The target was the response regulator receiver protein from Methylocaldum.

Target sequence: MCRILIVDDNASFRRSLKAFLSSEFARFGIAEAENGEAAMRIIDRSRPELIFMDIKLPDENGLALTRKIKEVYSPAVIILTSYDAIEYREAASACGADYFLSKDAASGAEISKLVQSCLTDSGS

Starting nanobody, numbered sequentially along the chain: QVQLVESGGGLVQAGGSLRLSCAVSGRTRRIYFMGWFRQAPGKEREFVAGIDVILGTTYVADSAKGRFTISRDNAKNSVYLQMDSLKPEDTALYYCAAANHGFDDLFRREEYYDYWGQGTQVTVSS

Predicted starting complex, target first:
Amino acid sequence: MCRILIVDDNASFRRSLKAFLSSEFARFGIAEAENGEAAMRIIDRSRPELIFMDIKLPDENGLALTRKIKEVYSPAVIILTSYDAIEYREAASACGADYFLSKDAASGAEISKLVQSCLTDSGS
Amino acid sequence: QVQLVESGGGLVQAGGSLRLSCAVSGRTRRIYFMGWFRQAPGKEREFVAGIDVILGTTYVADSAKGRFTISRDNAKNSVYLQMDSLKPEDTALYYCAAANHGFDDLFRREEYYDYWGQGTQVTVSS
Repeated sequence: MCRILIVDDNASFRRSLKAFLSSEFARFGIAEAENGEAAMRIIDRSRPELIFMDIKLPDENGLALTRKIKEVYSPAVIILTSYDAIEYREAASACGADYFLSKDAASGAEISKLVQSCLTDSGS
Repeated sequence: QVQLVESGGGLVQAGGSLRLSCAVSGRTRRIYFMGWFRQAPGKEREFVAGIDVILGTTYVADSAKGRFTISRDNAKNSVYLQMDSLKPEDTALYYCAAANHGFDDLFRREEYYDYWGQGTQVTVSS
């Protein structure tokens, strides 16, 4: 049962992030999606509690996908993207995203703190 | 579901110090930012200080720079405002606020915050 979903079309980045999270949080199942369609299939099956969402996906806008997801249930959605302009941050706020990180600026320590903040209260 | 309770307010002479506390309870998951606002009689509520609870980055309004310091104790789920070199102009009702969002450029706006305390009075006499 996955609790974390990574939505990003960059396979190298996606695998690196999964490997890091698996080493830090061995108990959390982590799923990957390379596009919005794959993400929605995983969400329909397992309703992950935490989603890392890239803005530019091959089939749709990750911010629009975030809005759709938030209409169905209330996961933590962390925008994690290379696109760091103010306009993207404002759009992320408007779509209901929980946090915004630039891939270039984010550290493993910061990502770990986000996971702990989002998942620490779930009965452990 | 989140409750914020301020304490530490009171009467103090100009030049003195106070330490405000904000205890956070209830469903505290996904609290990404916390801040202090104040409202003097007849004025609009204004931002005083804030902290990104993920990164630890702190922000202080220009009127309070060098005098006020915000900090957090993760173990106690508490946020503190250390207020030094107090002036009569600092007299106000001080509110603690918390947000389910972590966007640095939006934290000075009241609309950014999802939860508010009832406020604690700070009165600075000359």

All structures and binding changes were computational predictions, and none was confirmed by measurement.

Round 1 introduced Y32R into the binder's CDR1, and the complex was predicted to be looser than with the starting design. Neither could be placed reliably on the target, so no contact explained the difference. The starting design remained the parent, the best design so far.

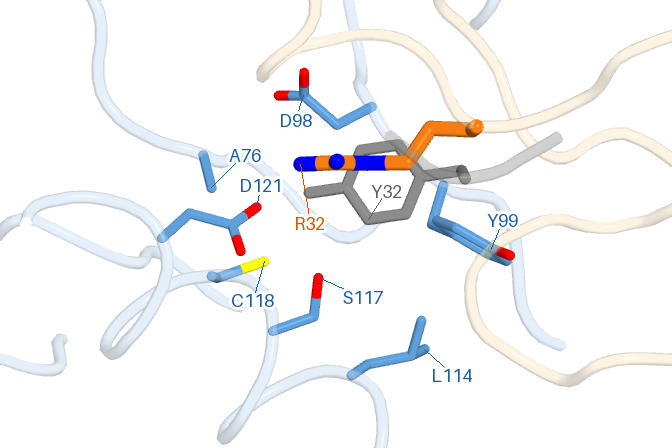
Y32R near target Asp98 and Tyr99, with the old side chain gray, the new one orange and target residues blue. Dashes in these pictures mark polar contacts in a single prediction; the text goes by what most predictions agree on, which may be fewer bonds.

With G102N+F103I in CDR3, predicted association was favored over the parent, and both replacements were kept. A well-defined pose emerged. Binder Asn102 formed backbone-to-backbone hydrogen bonds with target Asp98 and Phe100, as if extending a sheet, and lay against Tyr99. Binder Ile103 hydrogen-bonded through its backbone to target Arg89 and nestled among Arg89, Ala92, Ser93 and residues 97 to 100. Neither replacement could be credited alone.

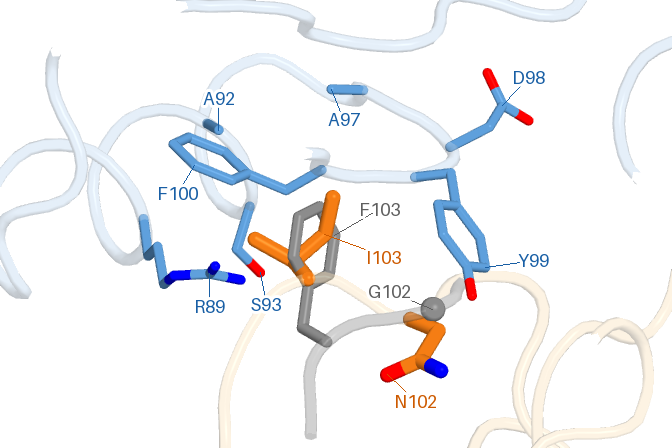
G102N+F103I with target Arg89, Ala92, Asp98, Tyr99 and Phe100.

Round 3 tested H101Q in CDR3, and predicted affinity increased. The histidine had only grazed target Ala97 and Asp98, whereas glutamine hydrogen-bonded to Ser93 and to the backbone of Ser93 and Ala97. Its flexible amide probably reached partners that the ring could not. Binder Ile103 lost some contacts, but binder Leu106 settled against target Arg89 and Glu90. This variant became the parent.

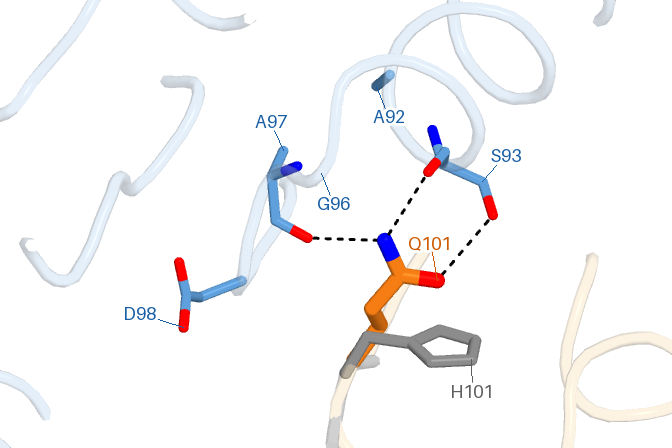
H101Q beside target Ser93, Ala97 and Asp98.

Swapping in Y32R+I54V, in CDR1 and CDR2, was expected to leave a much weaker binder. In the parent, Tyr32 rested on target Asp98 and Tyr99, and Ile54 on the helix bearing target Lys113, Leu114 and Ser117. The variant had no dependable pose, and the two effects could not be separated.

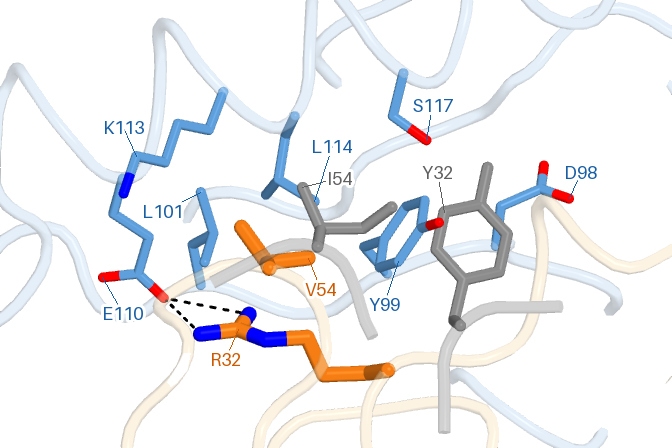
Y32R+I54V with target Asp98, Tyr99, Lys113, Leu114 and Ser117.

After R108P in CDR3, predicted binding deteriorated. Neither residue touched the target consistently, so contacts offered no explanation. Proline restricts the backbone and may have disturbed the loop's shape.

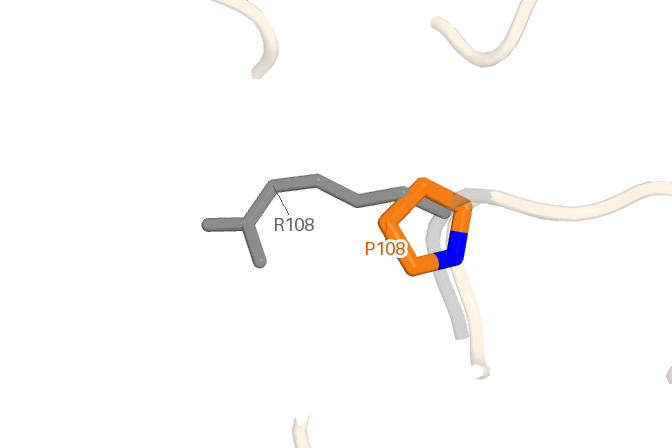
R108P, with no target residue close enough to be drawn.

The complex bearing R30S+I54Y, in CDR1 and CDR2, was predicted to be far looser than with the parent, and its pose became uncertain. Binder Arg30 had hydrogen-bonded to the backbone of target Ser117, which short serine might not reach. Tyrosine may also have been too bulky for the helix surface that binder Ile54 covered.

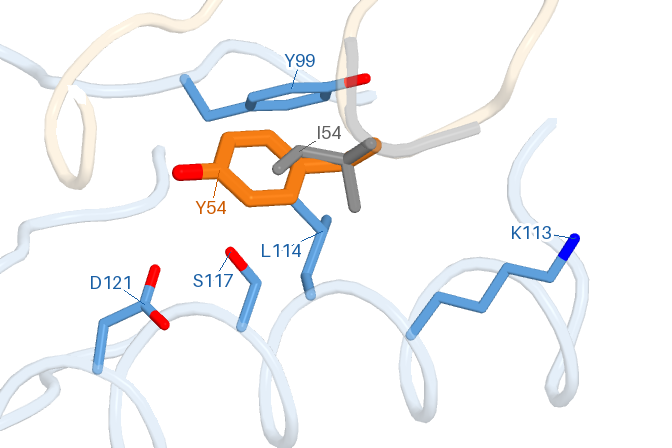
I54Y laid onto the parent's pose, near target Lys113, Leu114 and Ser117.

Round 7 applied Y32R alone to the current parent, and predicted association was strongly disfavored. No reliable pose remained, showing that this replacement was damaging even without I54V. The flat aromatic ring probably fitted against target Asp98 and Tyr99 better than a flexible, charged chain.

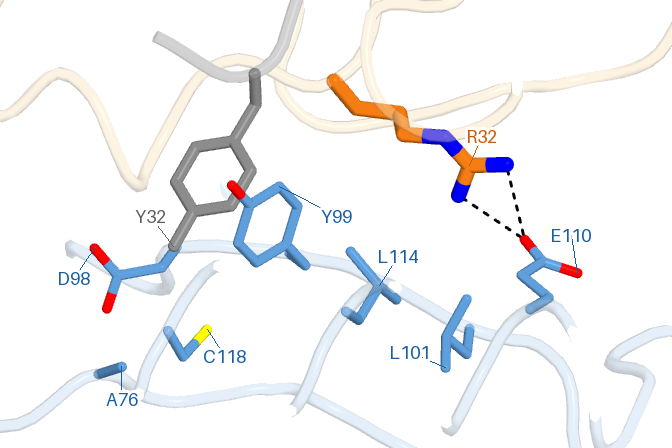
Y32R near target Asp98 and Tyr99.

For variant D52G in CDR2, predicted affinity decreased sharply and the binder could no longer be placed with confidence. Binder Asp52 had hydrogen-bonded to target Tyr99. Glycine has no side chain to offer, so losing that bond, perhaps with some loosening of the loop, was a plausible cause.

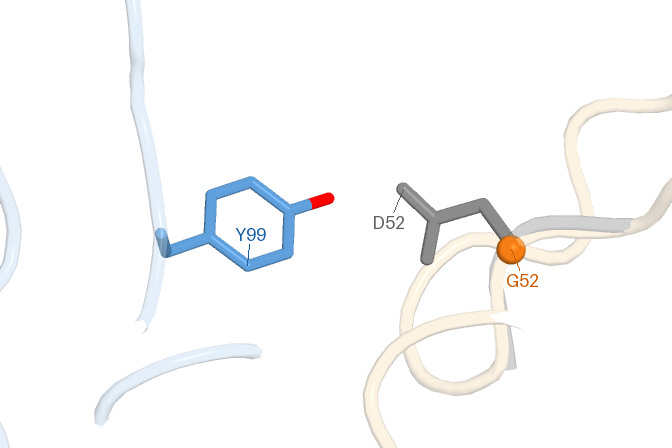
D52G laid onto the parent's pose beside target Tyr99.

Swapping in Q101L+R109H, both in CDR3, gave a much weaker binder in the prediction, with no settled pose. Leucine could not supply the side-chain hydrogen bonds of binder Gln101 around target Ser93 and Ala97. Histidine, shorter and mostly neutral, was a poor substitute for binder Arg109 in its salt bridge with target Glu90. Either loss could have been responsible.

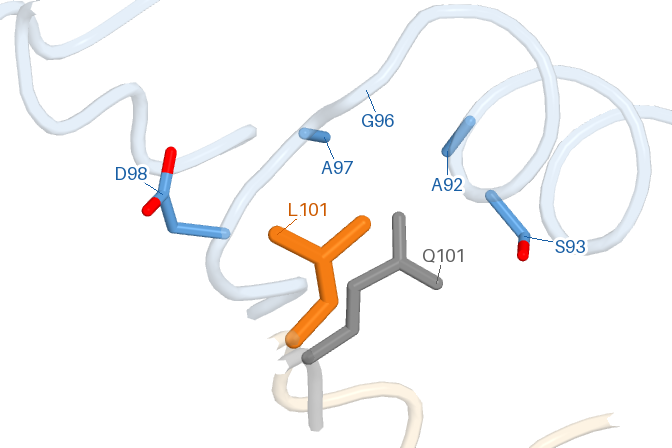
Q101L laid onto the parent's pose, near target Ser93 and Ala97.

Modelled binding deteriorated after Y32K in round 10. Lysine still lay against target Tyr99 but gave up tyrosine's packing with Asp98, and binder Asn102 lost its hydrogen bond to target Tyr99. This again suggested that a ring suited the site better than a positive chain.

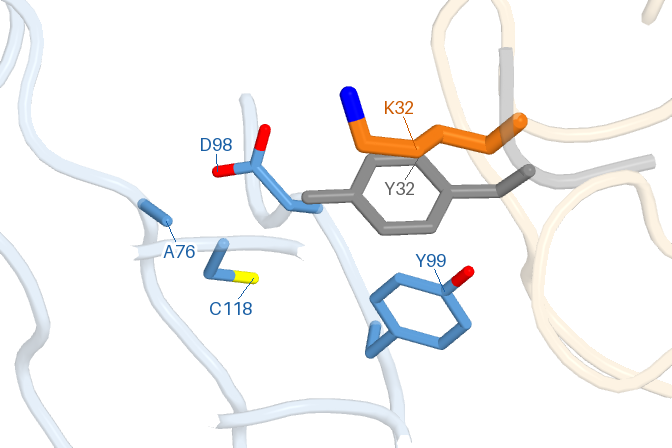
Y32K beside target Asp98 and Tyr99.

With R30Y+Y32F in CDR1, the complex was computed to be far looser, and no trustworthy pose was found. The pair removed the arginine that bonded to the backbone of target Ser117 and the hydroxyl of the ring beside target Asp98. Because both changed together, it remained unclear whether phenylalanine alone would have been tolerated.

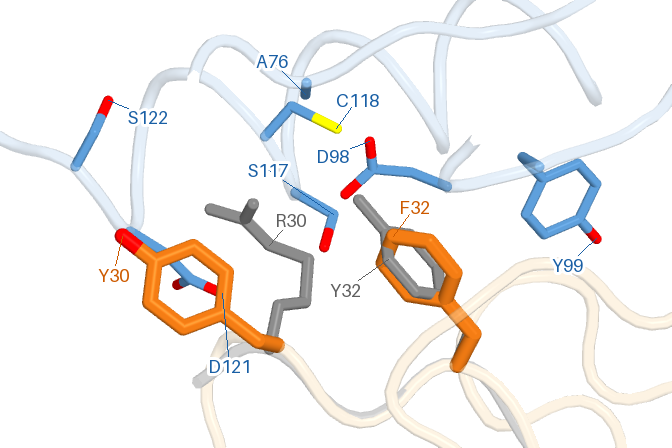
R30Y+Y32F laid onto the parent's pose, near target Asp98, Tyr99 and Ser117.

For the binder carrying R30M+L55Q, in CDR1 and CDR2, predicted association was heavily disfavored, and the pose was again undefined. Methionine is long but lacks the hydrogen-bond donors that arginine could offer target Ser117. Binder Leu55 had leaned on target Glu110 and Lys113, probably on their hydrocarbon stems, which polar glutamine might cover less well.

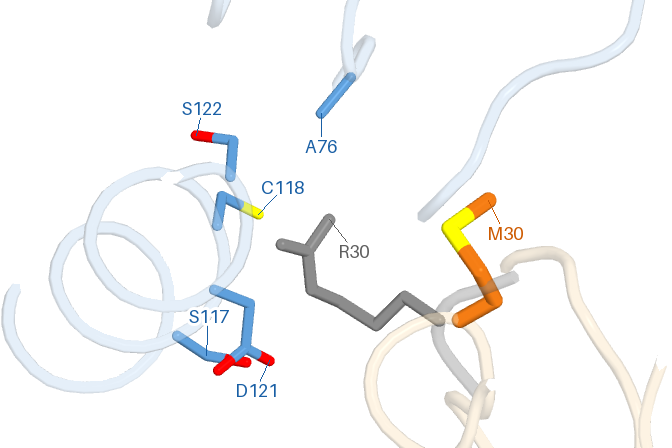
R30M laid onto the parent's pose, near target Ser117 and Cys118.

Round 13 tested R30S+L106I, in CDR1 and CDR3, and predicted affinity fell steeply, leaving no clear pose. Binder Leu106 had packed against target Arg89 and Glu90, where isoleucine's earlier branching may have fitted poorly. Every variant lacking binder Arg30 had fared badly, suggesting that it mattered, although each carried a second replacement.

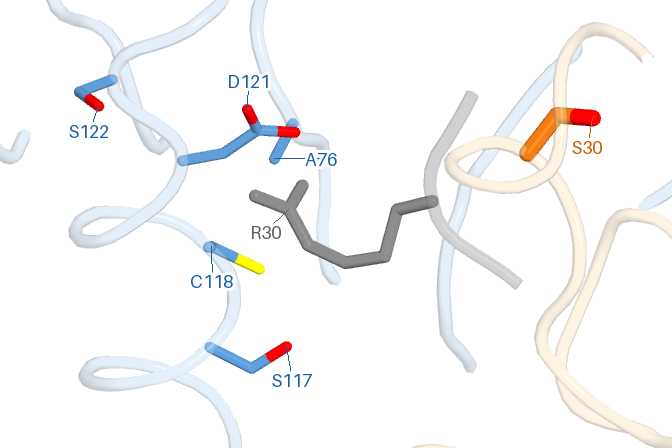
R30S near target Ser117 and Cys118.

Swapping in D104S in CDR3 was expected to make a stronger binder, and this variant became the parent. Aspartate had packed against target Arg89 and formed a salt bridge with it. Serine instead made a backbone hydrogen bond to that arginine, while binder Ile103 regained contact with target Tyr99. The smaller, neutral residue may have let the loop sit better, outweighing the lost charge pair.

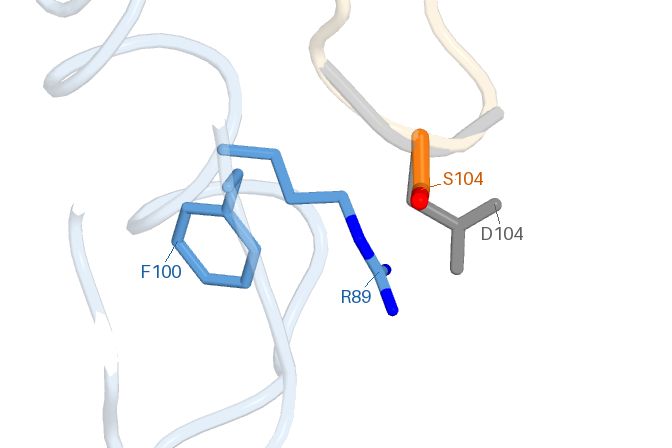
D104S with target Arg89 and Phe100.

After the reversion Q101H, predicted binding deteriorated greatly. Histidine rested on target Asp98 and made none of glutamine's hydrogen bonds to Ser93 and Ala97. Binder Ile103 gained contacts, but binder Tyr32, Ile54 and Leu55 each lost some. Together with round 3, this suggested that the glutamine helped seat the whole interface.

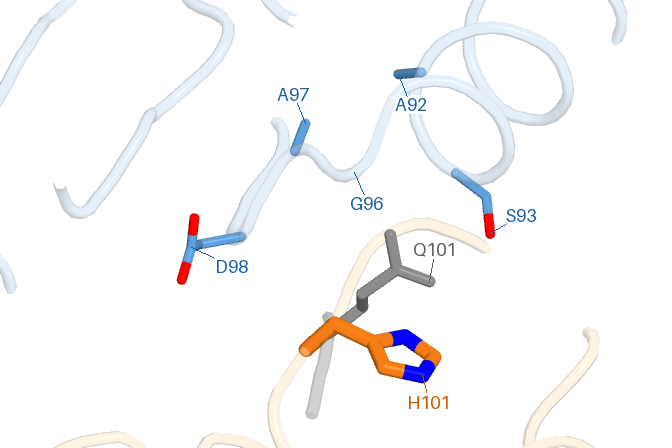
Q101H near target Ser93, Ala97 and Asp98.

The complex bearing Y32K+D52P, in CDR1 and CDR2, was predicted to be looser than with the parent. Lysine kept tyrosine's packing partners and exchanged its hydrogen bond to target Asp98 for a salt bridge. Proline lost aspartate's hydrogen bond to target Tyr99, and binder Arg30 lost contacts, including its own salt bridge with target Asp98. The new charge pair apparently did not compensate.

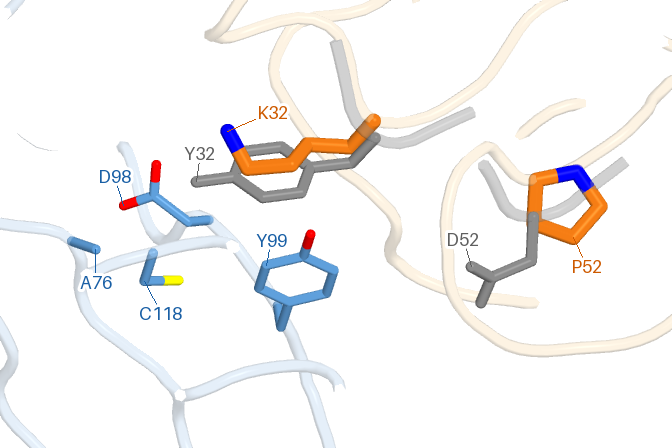
Y32K+D52P beside target Asp98 and Tyr99.

With N102Y+D105G in CDR3, predicted association was favored, and both replacements were carried forward. Binder Tyr102 preserved the backbone bonds to target Asp98 and Phe100 and still packed against Tyr99, though without asparagine's hydrogen bond to it. Binder Gly105 gave up a salt bridge with target Arg89 and only brushed Ile86. Meanwhile, binder Arg30 moved away from the like-charged target Lys70 and engaged Cys118. Aromatic packing or an eased loop could have helped, but neither replacement was tested alone.

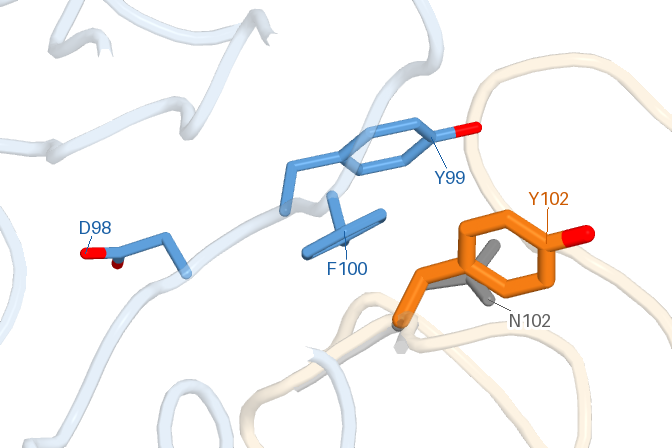
N102Y with target Asp98, Tyr99 and Phe100.

Round 18 tried Y32R+I54V on this parent, and predicted affinity decreased sharply. Arginine formed a salt bridge with target Asp98 in place of tyrosine's hydrogen bond and packing there. Valine kept isoleucine's contacts with target Leu114 and Ser117 and added Tyr99 and Lys113. However, binder Asp52 lost its bond to target Tyr99, and binder Arg30 left target Cys118 and approached Lys70 again. The new contacts seemingly came at the expense of neighboring ones.

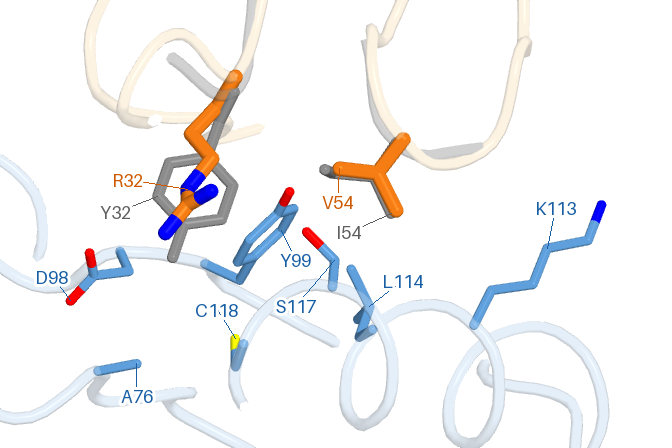
Y32R+I54V with target Asp98, Tyr99, Lys113, Leu114 and Ser117.

The best design was that of round 17, carrying H101Q+G102Y+F103I+D104S+D105G relative to the start. It was predicted to bind far better than the starting nanobody, with a confidently modelled interface.

Final sequence: QVQLVESGGGLVQAGGSLRLSCAVSGRTRRIYFMGWFRQAPGKEREFVAGIDVILGTTYVADSAKGRFTISRDNAKNSVYLQMDSLKPEDTALYYCAAANQYISGLFRREEYYDYWGQGTQVTVSS

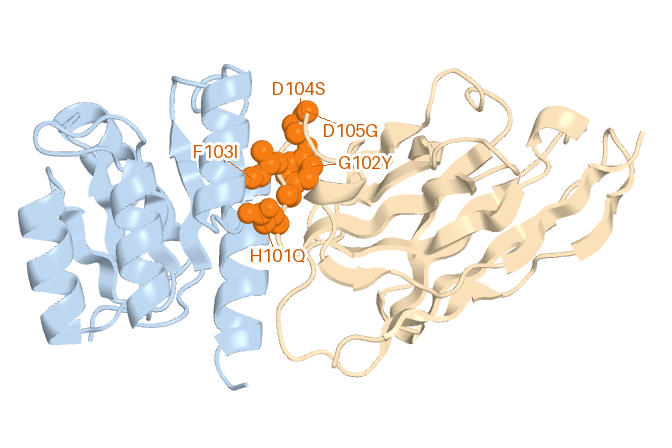
The final complex, with the target pale blue, the binder pale orange and the side chains that differ from the start as orange spheres.

Overall, the predictions favored a CDR3 that paired its backbone with target Asp98 and Phe100 through position 102, where tyrosine also packed against target Tyr99. Around it, they favored a glutamine amide at binder position 101 for target Ser93 and Ala97, an aliphatic Ile103 against target Arg89, Ala92, Ser93 and Phe100, and small, neutral residues at binder positions 104 and 105. Binder Leu106 covered target Arg89 and Glu90, and binder Arg109 supplied a positive charge for Glu90.

Outside CDR3, they favored keeping the binder's aromatic Tyr32 and hydrogen-bonding Asp52 by target Asp98 and Tyr99, its hydrophobic Ile54 and Leu55 against the target helix from Glu110 to Ser117, and its long donor Arg30 at the backbone of target Ser117 and Cys118. Evidence for binder positions 30, 54, 55, 106 and 109 came only from paired replacements. The predictions argued against arginine or lysine at binder position 32, glycine at 52, histidine at 101 and proline at 108, and against assuming that a salt bridge would improve binding.